# Side-chain swaps in a minibinder against RsmD

The starting design is a 64-residue minibinder with two helices, rich in arginine and glutamate. It has no reliably predicted position on its target, the 16S rRNA (guanine(966)-N(2))-methyltransferase RsmD from Actinomycetota.

Target sequence: MRVVAGELRGRKIEAPEGKTTRPTTDKAREATFNALGSLGVVVDAHVVDAFAGSGALGIEALSRGAAHCTFIERNREALVVLQRNIDTLGLKDRATVVRGDALSQLVSVRKADIVLADPPYEFAQWDELLASTTADFVVAESDRDMTEELAGDGAAQKPAITGWEVTRVKRYGRAYVSFLQRLA

Starting design: QEEREARLEELERVFRRMLERFKKRFKEIGNGDPDERYAFRKKYRRRFRRYRRLIRRARREARQ

All structures and effects described here come from computation, not experiment. Each step modifies the best design so far, called the current lead, and every swap is in the binder.

## Val14 to Tyr and Lys24 to Val

These first-helix swaps bring a predicted gain and establish the current lead. The binder now settles into a defined pose, with Tyr14 against target Val41, Phe137 and Gln181. Val24 finds no lasting partner, so the ring's fit to this largely nonpolar patch is the likelier cause, though neither swap is tested alone.

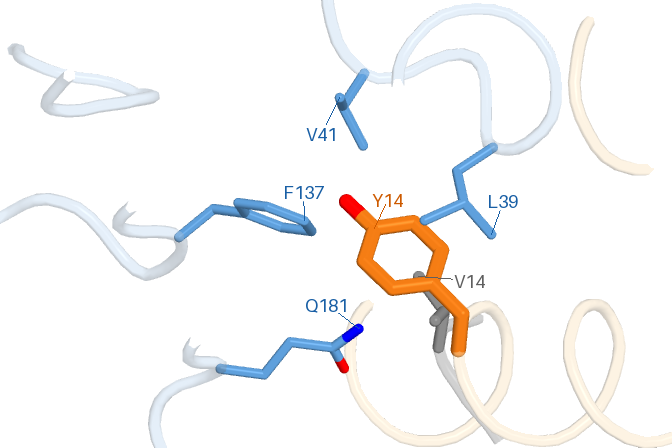
Val14 to Tyr near target Val41, Phe137 and Gln181, with the old side chain gray, the new one orange and target residues blue. In every panel, a dashed line is a polar contact in that particular model; some don't hold up in repeat predictions, and the text doesn't count them.

## Tyr14 to Ile and Arg47 to Ile

With two isoleucines, predicted affinity falls sharply. The lead's ring contacts and the second-helix salt bridge from Arg47 to target Asp113 are given up together, and no dependable pose remains. Either change could contribute.

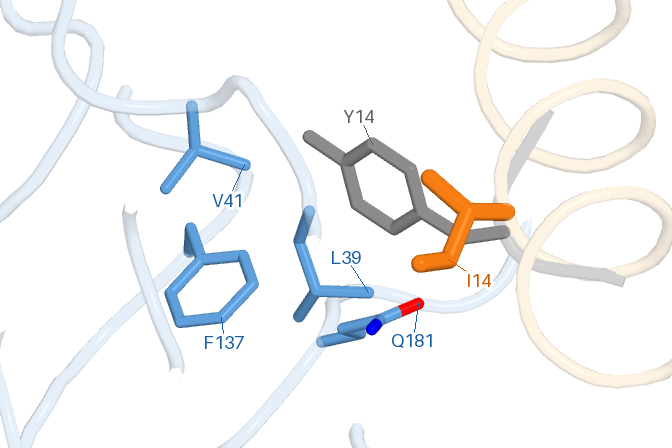
Tyr14 to Ile, overlaid on the lead's pose near target Val41, Phe137 and Gln181.

## Arg46 to Tyr

Tyrosine at 46 is expected to hurt. Arg46, on the second helix, pairs with target Asp44, and the variant's placement becomes uncertain. A neutral ring probably cannot replace that charge attraction.

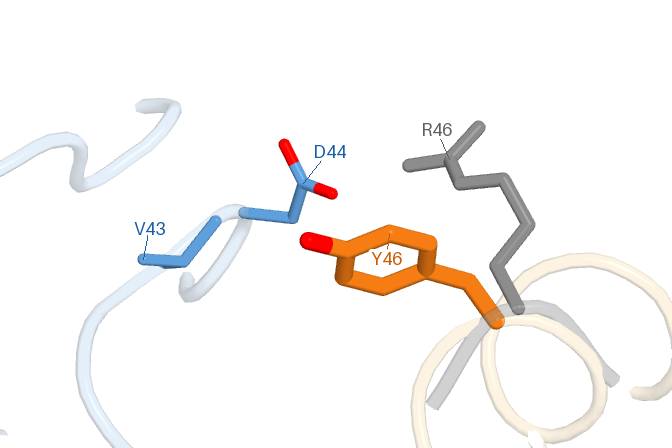
Arg46 to Tyr, overlaid on the lead's pose near target Val43 and Asp44.

## Arg7 to His, Arg46 to Lys and Arg47 to Lys

This variant scores above the current lead and replaces it. His7 rests on target Ser38, whereas Arg7 had no steady partner. Lys46 preserves the bridge to target Asp44, though Lys47 only grazes target Asp113. Binder Glu10 gains a salt bridge to target Arg168, and binder Arg50 a hydrogen bond to the target Gly40 backbone. The credit cannot be divided among the swaps.

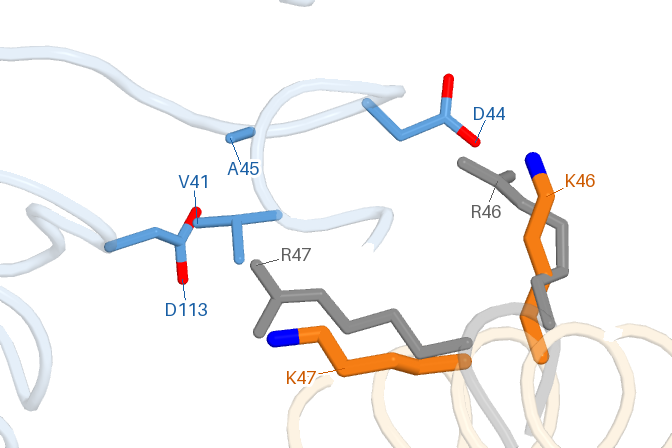
Arg46 to Lys and Arg47 to Lys near target Asp44 and Asp113.

## Tyr14 to Ile, Met18 to Phe and Lys43 to Arg

Predicted binding is weaker with these swaps. Ile14 meets target Leu39 and hydrogen-bonds through its backbone to target Gln181, but gives up target Val41 and Phe137. The neighboring Phe18 only brushes that glutamine, while Arg43 retains the bridge to target Asp113. Binder Arg50 and Tyr51 lose hydrogen bonds to the target backbone, suggesting a shifted fit.

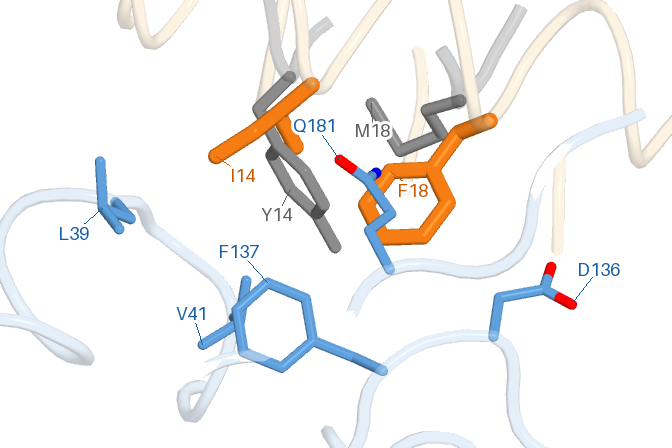
Tyr14 to Ile and Met18 to Phe near target Leu39, Val41, Phe137 and Gln181.

## Phe26 to Met and Lys43 to Arg

The prediction is essentially unchanged, and the lead stands. Position 26 stays off the interface. Arg43 keeps the bridge to target Asp113 and also leans on target Lys111. Binder Lys47 gains a bridge to that aspartate while binder Glu10 loses its own to target Arg168, changes that may cancel.

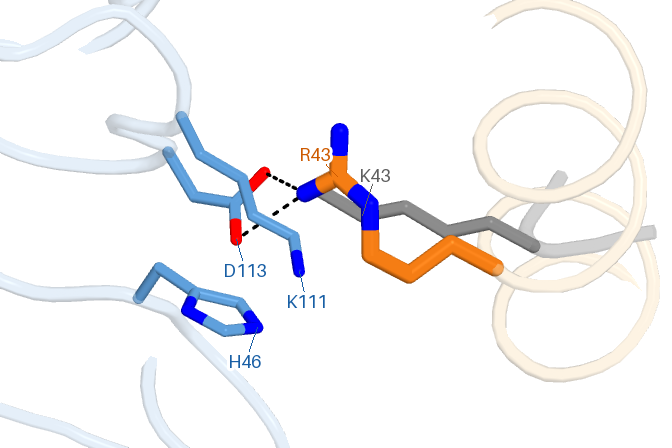
Lys43 to Arg near target Lys111 and Asp113.

## Lys46 to Arg and Tyr51 to Gln

Predicted affinity rises, and both swaps are carried forward. Arg46 pairs with target Asp44 as lysine did. Tyr51, on the second helix, bonded to the target backbone from Leu39 to Val41; Gln51 keeps only the Leu39 bond. Binder Arg50 also releases target Gly40. The thinner contacts do not explain the gain.

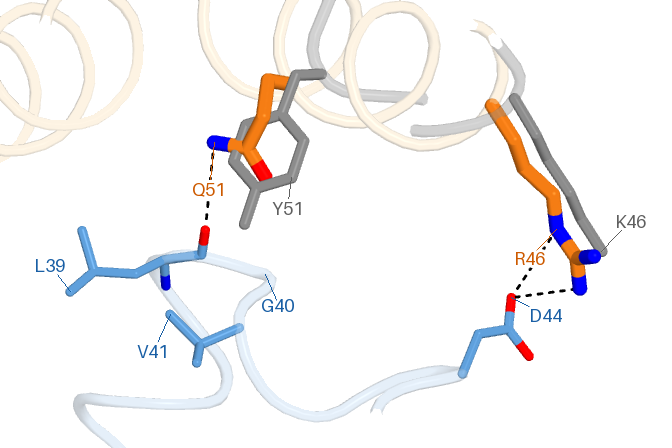
Tyr51 to Gln and Lys46 to Arg near target Leu39, Gly40, Val41 and Asp44.

## Tyr14 to Ile

On its own, isoleucine at 14 brings a predicted loss. It touches target Leu39 and Val41 but no longer Phe137 or Gln181, and a new bond from binder Arg21 to the target Thr134 backbone does not compensate. The patch seems to favor the ring's reach and flat face over a shorter, branched hydrophobe.

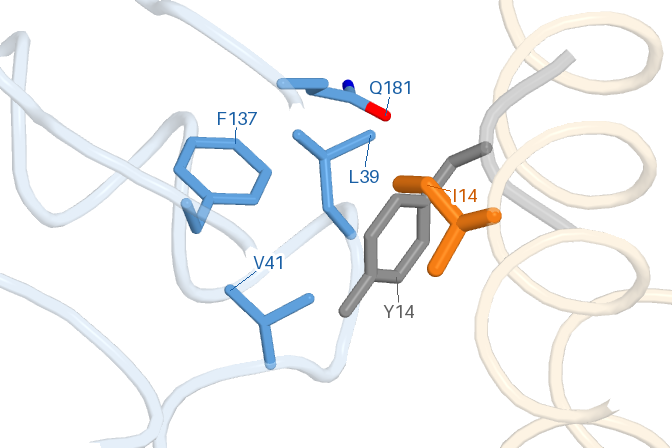
Tyr14 to Ile near target Leu39, Val41, Phe137 and Gln181.

## Arg21 to Lys, Arg25 to Ile and Leu54 to His

This step scores far below the current lead, with no reliable pose. In the lead, both first-helix arginines bridge to target Asp136 despite the like charge of target Arg182 nearby, and Arg25 also bonds to the target Thr134 backbone. Leu54 is only marginally in contact. Disturbing the arginine pair is a plausible but unisolated cause.

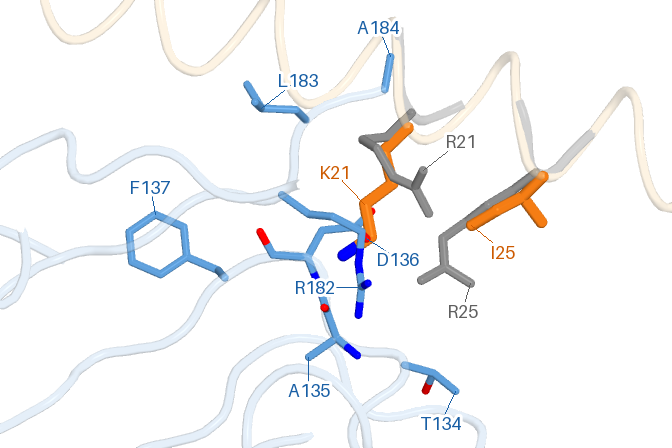
Arg21 to Lys and Arg25 to Ile, overlaid on the lead's pose near target Thr134, Asp136 and Arg182.

## Tyr14 to Arg, Arg17 to Gln and Arg25 to Leu

A large predicted loss follows these swaps, and the binder's position is unresolved. They remove the ring at 14, the bridge from Arg17 to target Glu165 and the bridge from Arg25 to target Asp136. Placing a charge against the nonpolar patch may add to the cost.

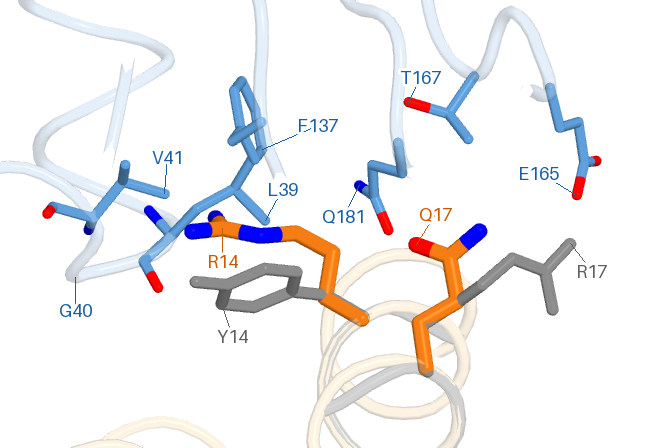
Tyr14 to Arg and Arg17 to Gln, overlaid on the lead's pose near target Val41, Phe137 and Glu165.

## Tyr14 to Ile and Arg17 to Val

Together these swaps are expected to hurt. Ile14 contacts target Leu39, Val41 and Gln181 but again misses Phe137. Val17 lies against target Asp136 and Ala184, while binder Arg13 takes over the bridge to target Glu165. Since Ile14 alone is unfavorable, the valine need not be at fault.

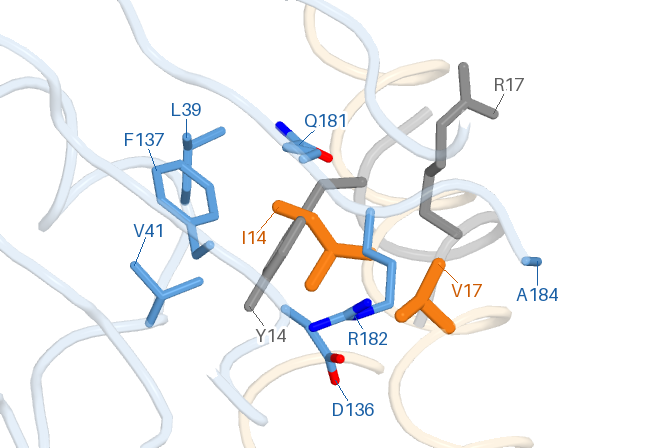
Tyr14 to Ile and Arg17 to Val near target Val41, Asp136, Phe137 and Ala184.

## Tyr14 to Glu and Arg25 to Ala

Predicted binding is much weaker, and no clear pose emerges. Glutamate brings a charge to the site beside target Val41 and Phe137, while alanine cannot reproduce the bonds from Arg25 to target Thr134 and Asp136. Both changes may matter.

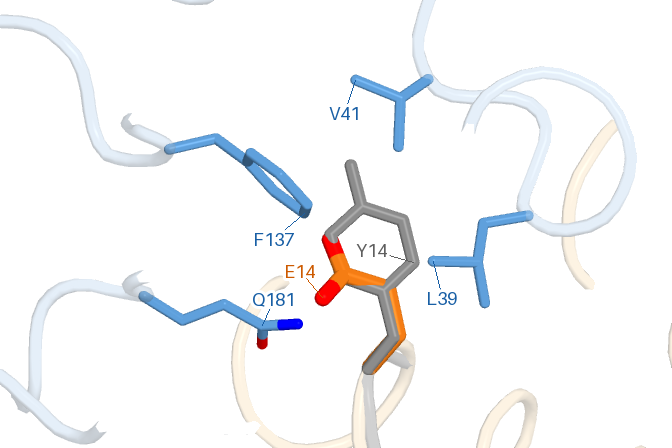
Tyr14 to Glu, overlaid on the lead's pose near target Val41, Phe137 and Gln181.

## Arg50 to Gln

Glutamine at 50 scores about level with the current lead and is not kept. Arg50 rests on target Val43, whereas Gln50 only skims target Gly40 and Val43. This second-helix contact apparently contributes little here.

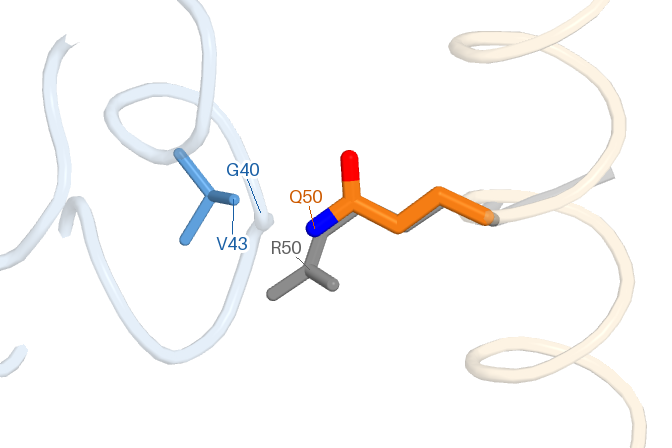
Arg50 to Gln near target Gly40 and Val43.

## Arg21 to Tyr and Lys43 to His

Predicted affinity holds steady, so the lead is retained. Tyr21 lies against target Asp136, Arg182 and Ala184 and bonds to the Thr134 backbone. His43 hydrogen-bonds to target Asp113. Salt bridges from binder positions 21, 25 and 43 disappear, but binder Tyr14 and Tyr44 now bond to target Asp136. Packing and hydrogen bonds seem able to substitute for charge pairing.

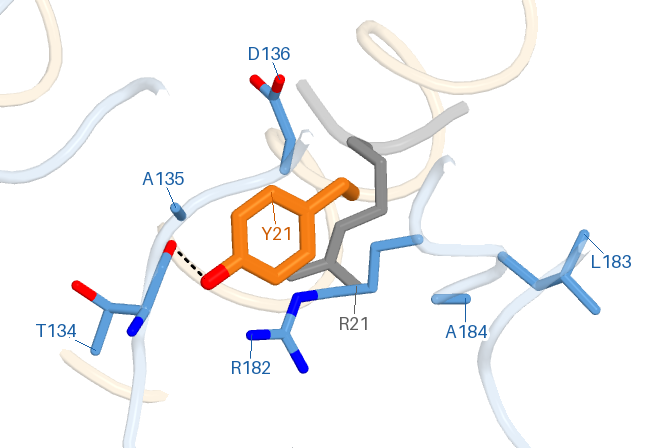
Arg21 to Tyr near target Thr134, Asp136, Arg182 and Ala184.

## Arg17 to Leu

Leucine at 17 is expected to help, and the variant becomes the current lead. Leu17 trades the bridge to target Glu165 for packing on target Gln181. Binder Arg13, one turn away, takes up that bridge and also contacts target Thr167. The gain plausibly comes from adding packing while the charge pair survives.

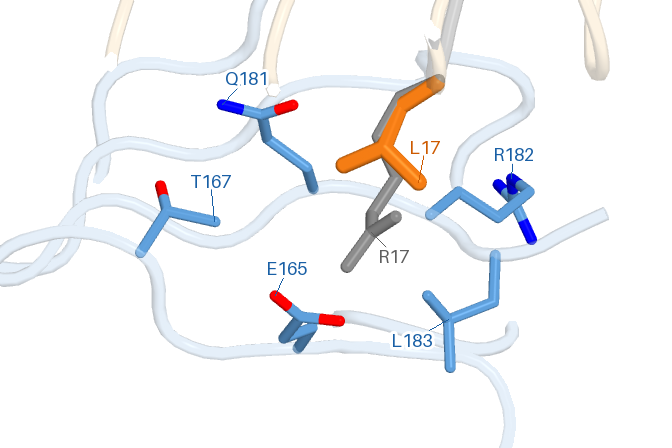
Arg17 to Leu near target Glu165, Thr167 and Gln181.

## Glu20 to Lys, Lys27 to Glu and Pro34 to Gly

These swaps give a large predicted loss. Lys20 sits against target Ala184, which Glu20 only grazed, and positions 27 and 34 remain off the interface. Binder Lys47 loses a bridge to target Asp113, but the contacts hardly explain so steep a fall. Glycine at the start of the second helix might loosen the fold.

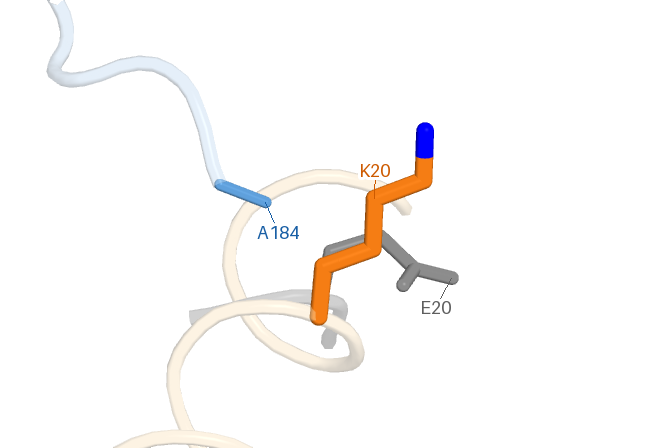
Glu20 to Lys beside target Ala184.

## The final design

The best design overall comes from the Arg17 to Leu step. It scores far above the start, has a confidently predicted interface, and carries the new residues His7, Tyr14, Leu17, Val24, Lys47 and Gln51.

Final sequence: QEEREAHLEELERYFRLMLERFKVRFKEIGNGDPDERYAFRKKYRRKFRRQRRLIRRARREARQ

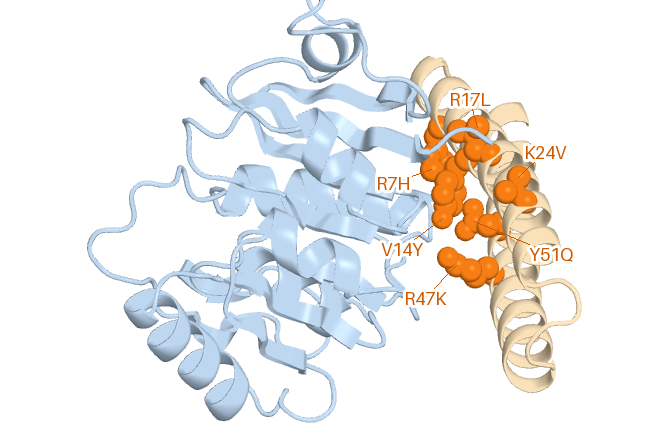
The final complex, with the target pale blue, the binder pale orange and side chains that differ from the start as orange spheres.

## What the target wants from a binder

The predictions favor a nonpolar center on the first helix: tyrosine at 14 against target Val41 and Phe137, and leucine at 17 against target Gln181. Binder His7 and Leu11 extend the packing to target Ser38 and Leu39.

Complementary charges surround this center. Binder Glu10 meets target Arg168, binder Arg13 meets target Glu165, and binder Arg21 and Arg25 meet target Asp136. On the second helix, Lys43 and Lys47 pair with target Asp113, and Gln51 bonds to the target Leu39 backbone. Target Asp44 pairs with binder Arg46 in earlier leads and Arg50 in the final one. Positions 21, 43 and 50 appear to tolerate suitable neutral polar residues.

The predictions argue against isoleucine at 14 and tyrosine at 46. Charges at 14, nonpolar residues at 25, and the combined swaps at 20, 27 and 34 also look risky, although each is seen only alongside other changes.